# Fitting an antibody to a Paenibacillus DUF3006 protein

A loop glutamate, met by both chains of the starting antibody, marks this site on the DUF3006 domain-containing protein from Paenibacillus. All structures and binding effects here are computed judgments of a modelled interface, not measurements.

Target: MKDMSQGETQCQIKRSGKIIELDHLTATISINGKAIKVPASKIAAEVENGDLVCWAGSMWTIESNTQSEEQ

Starting antibody Fv: VH: EVQLVESGGGLVKPGGSLRLSCAASGFTFSEDYMHWVRQAPGKGLEWVSSIYPDGGPTYYADSVKGRFTISRDNSGNSLFLQMNSLRVEDTAVYYCARIDRGGSSSTFRRGFDNWGQGTLVTVSS VL: QSVLTQTPSASGTPGQRVTISCSGSRSNIGRSRVYWFQQFPGAAPQLLIYRNNNRASGVPARFSGSKSDTSASLAISGLRSEDEAHYYCAAFDSSSNGYVFGGGTKVTVL

Folding the sequences together gives this model.
Amino acid sequence: MKDMSQGETQCQIKRSGKIIELDHLTATISINGKAIKVPASKIAAEVENGDLVCWAGSMWTIESNTQSEEQ
Amino acid sequence: EVQLVESGGGLVKPGGSLRLSCAASGFTFSEDYMHWVRQAPGKGLEWVSSIYPDGGPTYYADSVKGRFTISRDNSGNSLFLQMNSLRVEDTAVYYCARIDRGGSSSTFRRGFDNWGQGTLVTVSS
Amino acid sequence: QSVLTQTPSASGTPGQRVTISCSGSRSNIGRSRVYWFQQFPGAAPQLLIYRNNNRASGVPARFSGSKSDTSASLAISGLRSEDEAHYYCAAFDSSSNGYVFGGGTKVTVL
Repeated sequence: MKDMSQGETQCQIKRSGKIIELDHLTATISINGKAIKVPASKIAAEVENGDLVCWAGSMWTIESNTQSEEQ
Repeated sequence: EVQLVESGGGLVKPGGSLRLSCAASGFTFSEDYMHWVRQAPGKGLEWVSSIYPDGGPTYYADSVKGRFTISRDNSGNSLFLQMNSLRVEDTAVYYCARIDRGGSSSTFRRGFDNWGQGTLVTVSS
Repeated sequence: QSVLTQTPSASGTPGQRVTISCSGSRSNIGRSRVYWFQQFPGAAPQLLIYRNNNRASGVPARFSGSKSDTSASLAISGLRSEDEAHYYCAAFDSSSNGYVFGGGTKVTVL
């Protein structure tokens, strides 16, 4: 593939998880049942609690078309 | 109850500098993303810059990179935009706006739910 | 130049339905949530729709939002004279780590 898809973001699929806590300082991401903590500065600004995210080289970003379980 | 008040606009010649301020009240300023958005007379909205709650990272539209610097003073509940090397095309009303980060609550954040009234910057010979 | 593409105008008579389109890309609407704003002359924008289809506080039910793929739509059913305003879409853009706006749609009530 000569260019990235129109989204320009390339998720590392094996580094995917769910945001289970997120505030202005830290995020907690559940990856395969294990929780890790990362700085909130590594979380893309659009990400909300409950989102599915993936590591995109420098930040955790929303997996395409992901929405949280809340209504 | 949430209030954002911009100031520091005015008339300046091309190549000049201006510093905008935004005073915030009615919310925990240090927990929210802050943004500058501008609107040229008779034109649409254009995102200018954003800053994370702790003062970094910062991001800029390509049209202002290297000329504008966003900053914040969380203890003084203030957001700033230092504008250098101003051009005629920077003429606009400048708004500050916030996106709440959302705490540990399960409540979805609304984003862009509060805007200031704007401050006019005119760049003209 | 706006990153998101909106038609520049739309019109209807009172009671009609008006639909406004907003076209983006995979880096913005395709991955992130859409906002809609209403702006009256001389005023700051006001949040109308967030999270694709949620109405902000105080927004009447005749306003509705939707999103499909890389496009979004705002519909105003039962058009009223007070709906005459400019409407803007916006979304986070992952390529710039910032927000992008549509060029705006002027809605005229005839």

H: and L: mark the antibody's heavy and light chains, each numbered sequentially; target residues have no prefix. Each round mutates the parent, the best design so far, and is compared with it.

## Round 1

What comes of tryptophan in place of both H:Tyr52 and H:Gly102, and asparagine in place of H:Thr107? The CDR-H2 tyrosine rests against Ser41 and Ala45 and hydrogen-bonds to the Ile43 and Ala45 backbone. In CDR-H3, the glycine grazes Leu22 and the threonine has no lasting contact.

Prediction: A far weaker binder is expected. No reliable pose emerges, perhaps because the larger rings crowd the site.

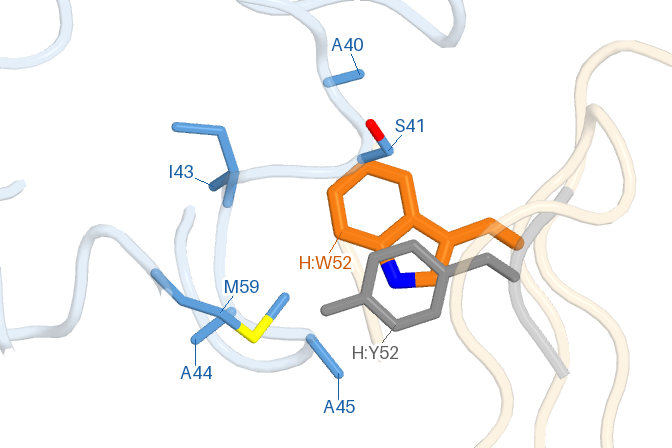
Tryptophan (orange) in place of H:Tyr52 (gray), with target residues including Ser41, Ile43 and Ala45 (blue). The close-ups each come from a single predicted structure, whose polar contacts are dashed; a bond that most other predictions lack is treated as absent in the text.

## Round 2

H:Phe108 skims Glu48, L:Arg26 skims Ser64, and L:Phe92 in CDR-L3 lies against Ala45 and Glu46. What about tyrosine in place of the first two and methionine in place of L:Phe92?

Prediction: Expected binding is about unchanged, and the parent stays. Methionine keeps the same partners and L:Tyr26 meets Ser64. The pose shifts, adding light-chain packing on Glu46 but costing H:Arg109 its backbone hydrogen bonds, possibly an even trade.

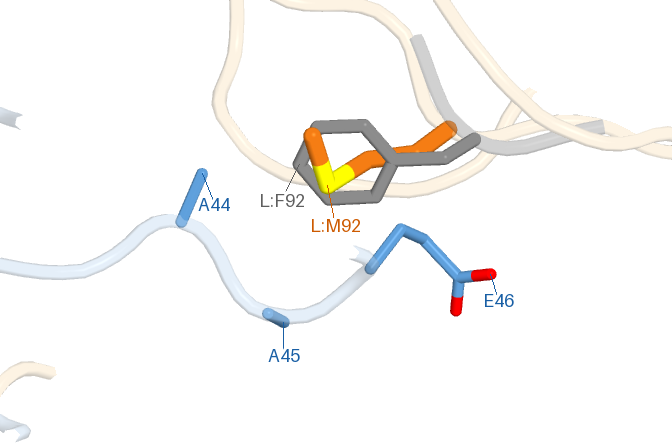
Methionine in place of L:Phe92, beside Ala44, Ala45 and Glu46.

## Round 3

How do threonine in place of H:Tyr52, phenylalanine in place of H:Gly102 and leucine in place of L:Arg31 fare? The tyrosine bonds to loop backbone and the glycine brushes Leu22, while the CDR-L1 arginine touches Thr9 and hydrogen-bonds to the Ile62 backbone.

Prediction: This is expected to be a much weaker binder, and it cannot be placed with confidence. Threonine probably lacks tyrosine's reach, and leucine's side chain cannot hydrogen-bond.

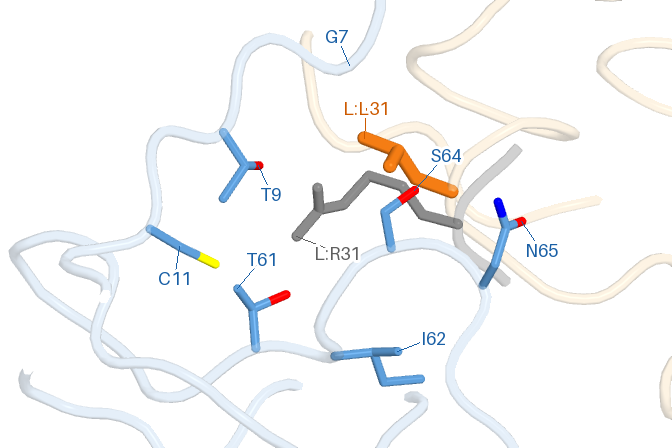
Leucine in place of L:Arg31, overlaid on the parent's pose near Thr9 and Ile62.

## Round 4

What follows from arginine in place of H:Tyr52 and tyrosine in place of L:Arg31? The original tyrosine bonds to backbone at Ile43 and Ala45, the original arginine at Ile62.

Prediction: The swap is expected to give a far weaker binder, with no dependable pose. Both newcomers can donate hydrogen bonds, so geometry likely matters too.

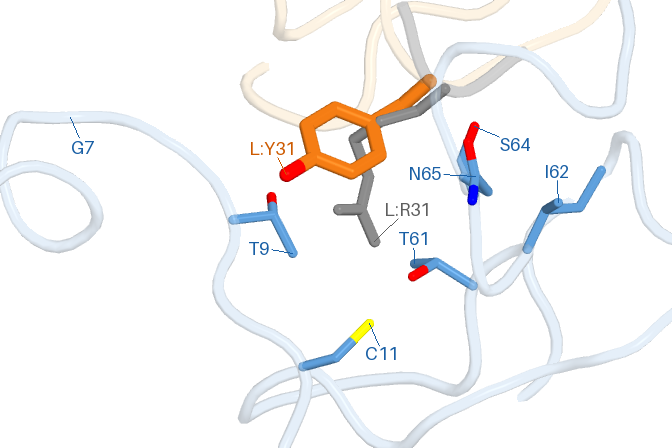
Tyrosine in place of L:Arg31, near Thr9, Ile62 and Ser64.

## Round 5

In CDR-H3, H:Arg101 lies along Leu22 and Asp23 and bonds to the Ala40 backbone, while H:Gly103 grazes Leu22. What happens with serine in place of H:Arg101 and alanine in place of H:Gly103?

Prediction: The variant is expected to be a weaker binder. Alanine picks up Leu22 and Asp23, but serine holds no steady contact and is probably too short to reach the backbone.

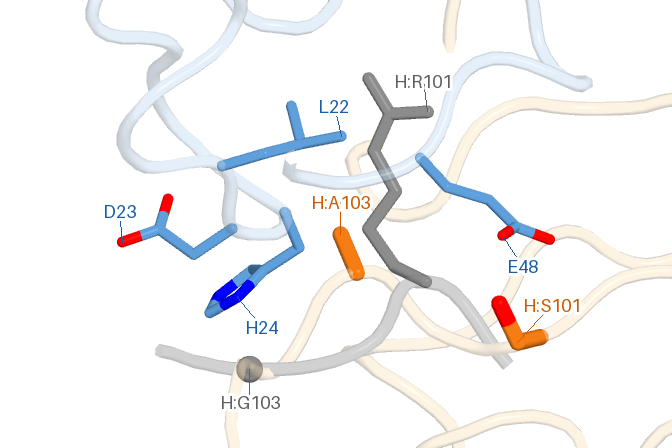
Serine in place of H:Arg101 and alanine in place of H:Gly103 near Leu22 and Asp23, with the parent overlaid on the new pose.

## Round 6

What of phenylalanine in place of H:Tyr33, lysine in place of L:Arg31 and proline in place of L:Ala56? The CDR-H1 tyrosine sits against Ala45, the arginine meets Thr9 and Ile62, and the CDR-L2 alanine has no regular partner.

Prediction: This design is expected to be a stronger binder and becomes the parent, carrying all three mutations. Phenylalanine still covers Ala45, lysine moves to Ser64, and proline stays off the target. H:Arg101 gains backbone bonds to Ile43 and Ala44, although H:Arg109 and L:Arg33 lose some contact with Glu46. A nonpolar ring may suit Ala45's methyl group, but no mutation can be credited alone.

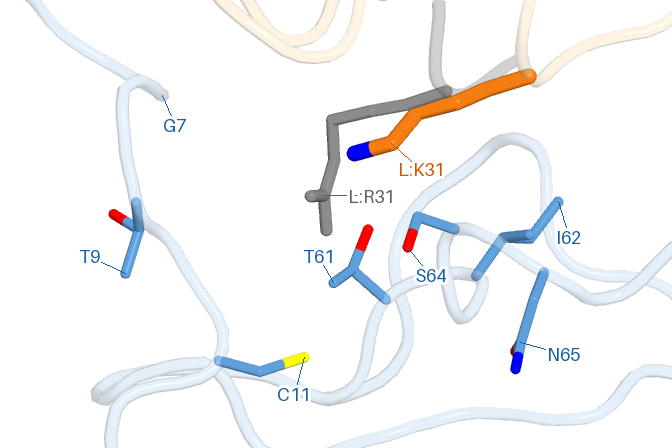
Lysine in place of L:Arg31, near Thr9, Ile62 and Ser64.

## Round 7

H:Pro57 rests on Ser41, while H:Tyr59 just reaches Met59 and H:Ser104 just reaches Leu22. How does the design respond to glutamine in place of H:Pro57, phenylalanine in place of H:Tyr59 and isoleucine in place of H:Ser104?

Prediction: A weaker binder is expected. Glutamine bonds to the Ser41 backbone and phenylalanine settles against Met59, while isoleucine stays peripheral. H:Arg101 loses its Ile43 and Ala44 bonds and L:Phe92 leaves Ala45, which may outweigh those gains.

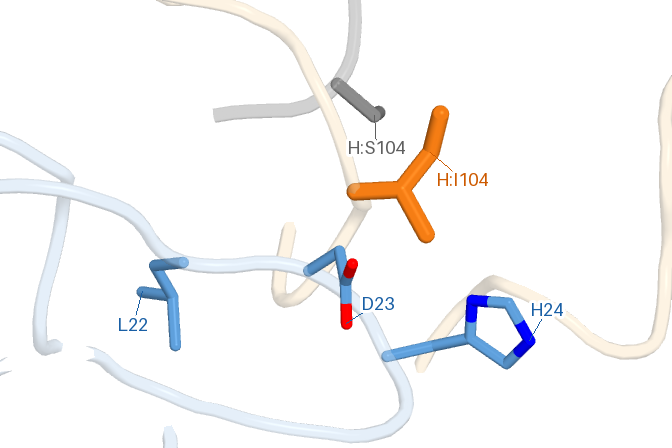
Isoleucine in place of H:Ser104, near Leu22, Asp23 and His24.

## Round 8

What is the effect of asparagine in place of both H:Tyr52 and L:Ser95, with serine in place of H:Gly102? The tyrosine holds Ser41, Ile43 and Ala45, L:Ser95 brushes Gly7, and the glycine now lacks a steady partner.

Prediction: The result is expected to be a far weaker binder, and its pose is uncertain. Asparagine is polar but probably too small to replace the ring's packing.

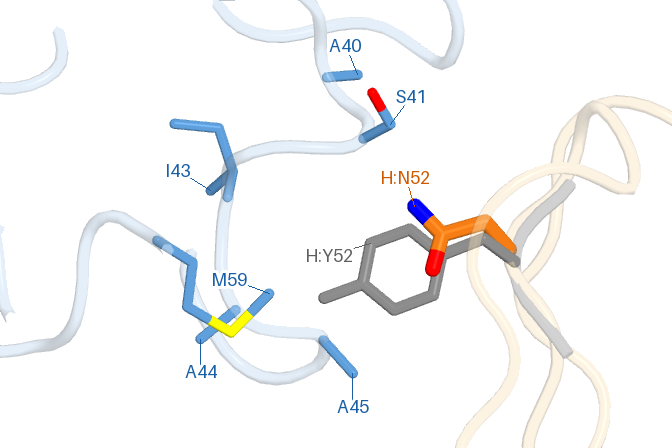
Asparagine in place of H:Tyr52, near Ser41, Ile43 and Ala45.

## Round 9

And asparagine in place of the backbone-bonding H:Tyr52, paired with aspartate in place of H:Gly103, which skims Leu22?

Prediction: Again a far weaker binder is expected, with no trustworthy pose. Suspicion falls on the shared tyrosine loss, though the target's Asp23 might also repel the new aspartate.

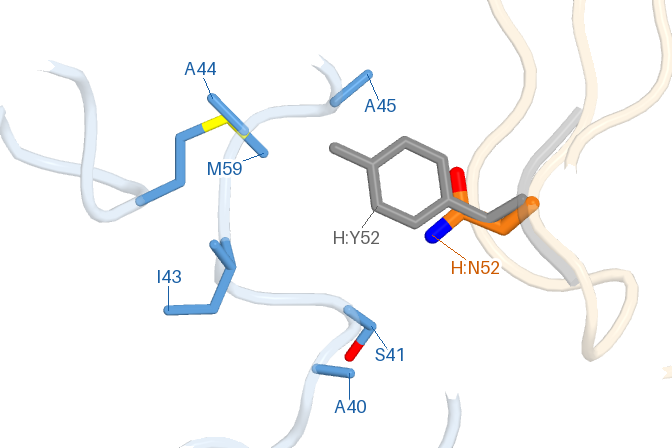
Asparagine in place of H:Tyr52, overlaid on the parent's pose near Ile43 and Ala45.

## Round 10

H:Arg109 in CDR-H3 bonds to the Ala45 and Glu46 backbone and leans on Glu48; L:Ser95 grazes Gly7. What do asparagine in place of H:Arg109 and threonine in place of L:Ser95 bring?

Prediction: They are expected to make a much weaker binder. Asparagine loses hold of the target, threonine only brushes Gln6 and Gly7, and L:Arg33 drops its Glu46 backbone bond. This acidic loop likely favors a long, positive side chain.

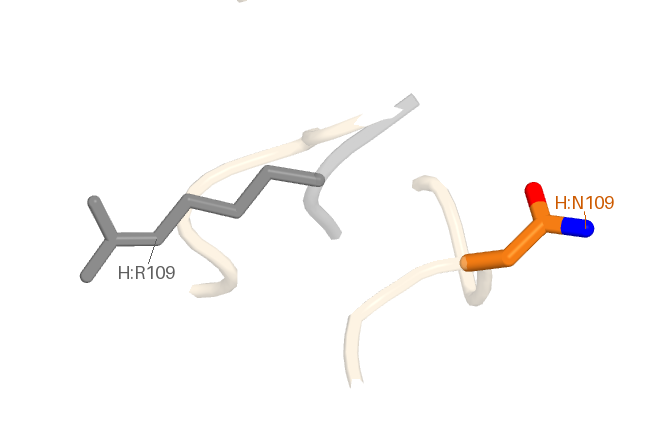
Asparagine in place of H:Arg109, with the parent overlaid on the new pose.

## Round 11

How about tryptophan in place of H:Tyr52, asparagine in place of H:Asp54 and serine in place of L:Asn52? The tyrosine bonds to Ile43 and Ala45, the aspartate skims Ser41, and L:Asn52 has no stable contact.

Prediction: This variant is expected to be a far weaker binder. Tryptophan keeps the Ile43 bond and lies against Ala45 and Met59, but neither it nor H:Arg109 bonds to the Ala45 backbone. Indole apparently cannot reproduce the placement of tyrosine's hydroxyl.

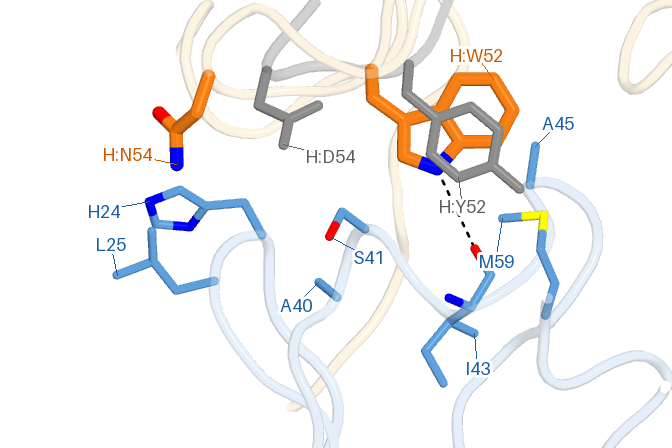
Tryptophan in place of H:Tyr52 and asparagine in place of H:Asp54, near His24, Ile43, Ala45 and Met59.

## Round 12

What results from lysine in place of H:Tyr52, the partner of Ser41, Ile43 and Ala45, and histidine in place of L:Ser96, which has no lasting contact?

Prediction: A much weaker binder is expected, and no convincing pose appears. Flexible lysine is probably a poor substitute for a hydroxyl held on a rigid ring.

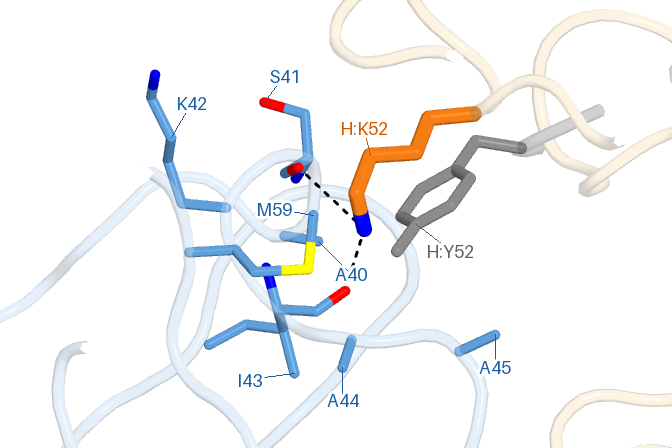
Lysine in place of H:Tyr52, near Ser41, Lys42 and Ala45.

## Round 13

L:Arg33 forms salt bridges with Glu48 and Asp51 and bonds to the Glu46 backbone, just along the loop from H:Tyr52's partners. What happens with leucine in place of H:Tyr52 and tyrosine in place of L:Arg33?

Prediction: The pair is expected to yield a far weaker binder, without a reliable pose. Losing the hydroxyl and losing the positive charge could both contribute.

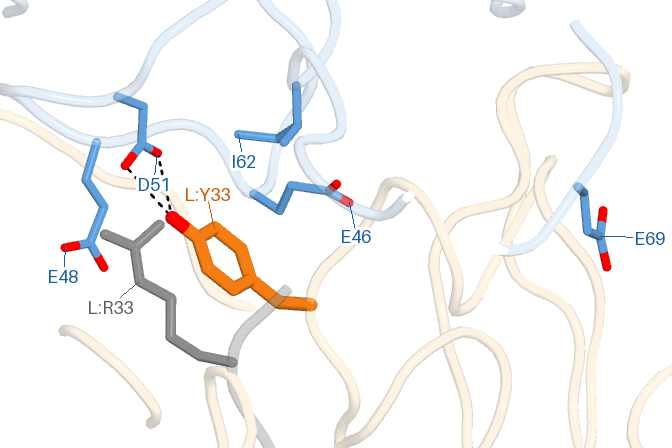
Tyrosine in place of L:Arg33, near Glu46, Glu48 and Asp51.

## Round 14

What comes of threonine in place of H:Ile99 and proline in place of H:Asp100? Both old residues sit early in CDR-H3, without steady target contact.

Prediction: The design is expected to be a stronger binder, and both mutations pass into the new parent. Neither new residue engages the target, and L:Arg33 loses its Glu46 backbone bond and Glu48 salt bridge, so contacts do not explain the gain. Proline might stiffen the loop beside H:Arg101.

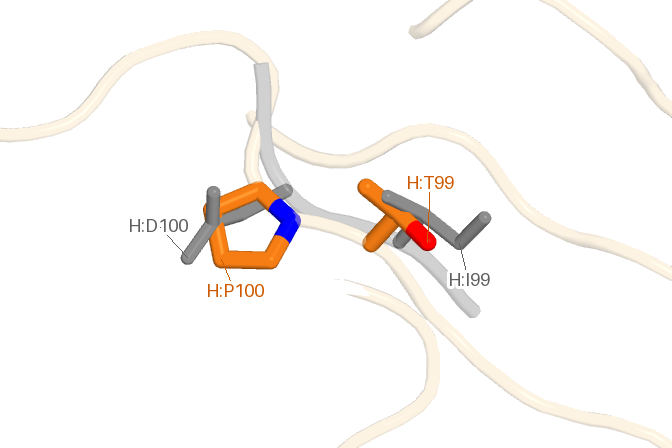
Threonine in place of H:Ile99 and proline in place of H:Asp100.

## Round 15

Neither H:Gly103 nor H:Thr107 consistently touches the target in this parent. How does serine in place of each fare?

Prediction: An about equally strong binder is expected, so the parent is kept. H:Ser103 grazes Leu22 and Asn49, H:Ser107 stays clear, and H:Arg101 loses its packing against Ile43. These peripheral positions seem to tolerate small side chains.

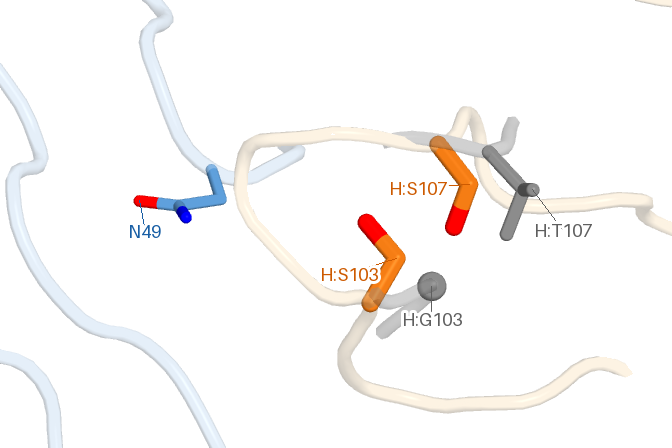
Serine in place of H:Gly103 and H:Thr107, with Asn49.

## Round 16

What about valine in place of H:Pro53, alanine in place of L:Ser32 and serine in place of L:Tyr99? The proline lies against His24, while L:Ser32 brushes Glu46 and the tyrosine brushes Ala45.

Prediction: This is expected to be a far weaker binder. Valine keeps His24, L:Ala32 and L:Lys31 shift toward Asn65, L:Ser99 has no steady contact, and H:Arg101 loses a Val47 backbone bond. The proline or the tyrosine may have been bracing the loops.

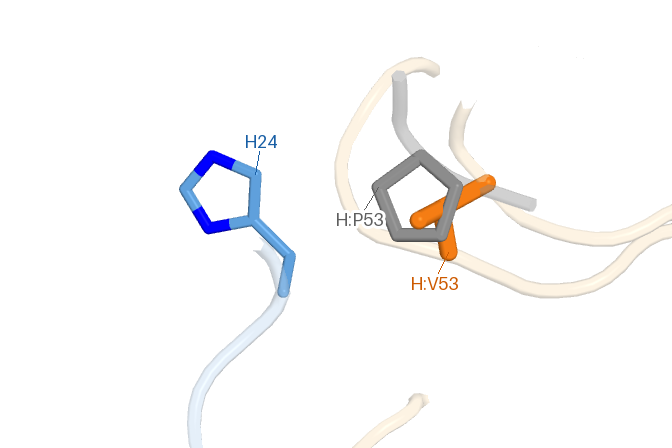
Valine in place of H:Pro53, beside His24.

## Round 17

H:Pro57 rests on Ser41. H:Arg101 now lies against Leu22, Asp23, His24 and Ile43 and bonds to backbone at Ala40, Ile43, Ala44, Ala45 and Val47. What follows from tyrosine in place of H:Pro57 and tryptophan in place of H:Arg101?

Prediction: A much weaker binder is expected. Tyrosine reaches Met59, while tryptophan touches His24 and Ala45 and bonds to the Asp23 backbone. Arginine's network is gone, probably because indole cannot match guanidinium's spread of hydrogen-bond donors.

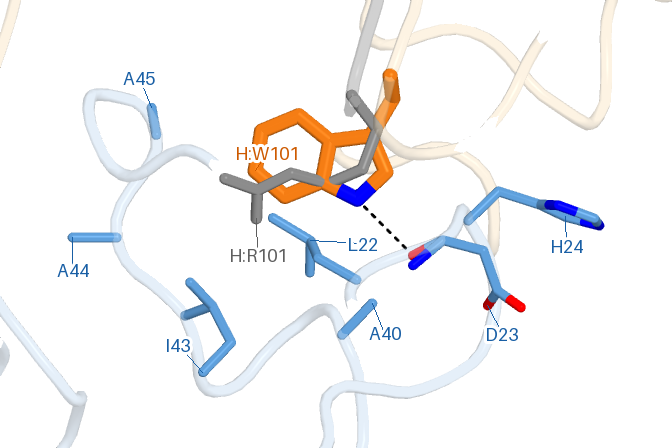
Tryptophan in place of H:Arg101, near Asp23, His24, Ala40 and Ala45.

## What does this target want from a binder?

The best design, from round 14, is expected to be a far stronger binder than the start. It carries H:Phe33, H:Thr99, H:Pro100, L:Lys31 and L:Pro56.

Final sequence: VH: EVQLVESGGGLVKPGGSLRLSCAASGFTFSEDFMHWVRQAPGKGLEWVSSIYPDGGPTYYADSVKGRFTISRDNSGNSLFLQMNSLRVEDTAVYYCARTPRGGSSSTFRRGFDNWGQGTLVTVSS VL: QSVLTQTPSASGTPGQRVTISCSGSRSNIGKSRVYWFQQFPGAAPQLLIYRNNNRPSGVPARFSGSKSDTSASLAISGLRSEDEAHYYCAAFDSSSNGYVFGGGTKVTVL

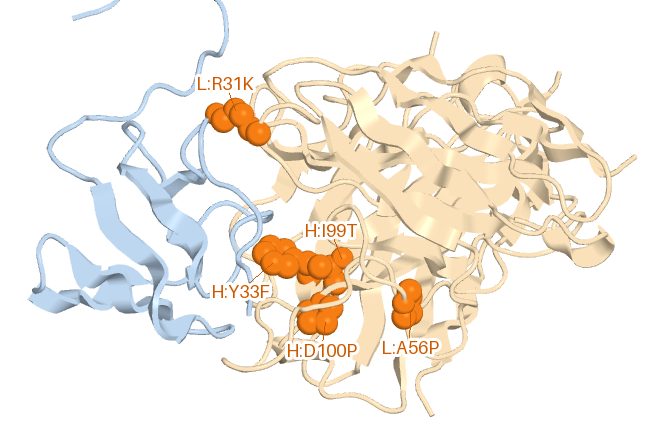
The final complex, with the target pale blue, the binder pale orange and mutated side chains as orange spheres.

The predictions favor hydrogen-bond donors aimed at the target's backbone from Ala40 to Val47, supplied by H:Tyr52, H:Arg101 and H:Arg109. They also favor positive charge facing Glu46, Glu48 and Asp51, from L:Arg33, L:Arg51 and H:Arg109. Around this core, the rings of H:Phe33 and L:Phe92 cover Ala45 and Glu46, H:Pro53 and H:Pro57 meet His24 and Ser41, and L:Lys31 lies along Ile62 and Ser64.

They disfavor trading the central arginines for short polar or aromatic residues, and adding peripheral contacts at the cost of backbone bonds. Every variant lacking H:Tyr52 is expected to be a far weaker binder, so although it is never mutated alone, the predictions favor keeping that tyrosine.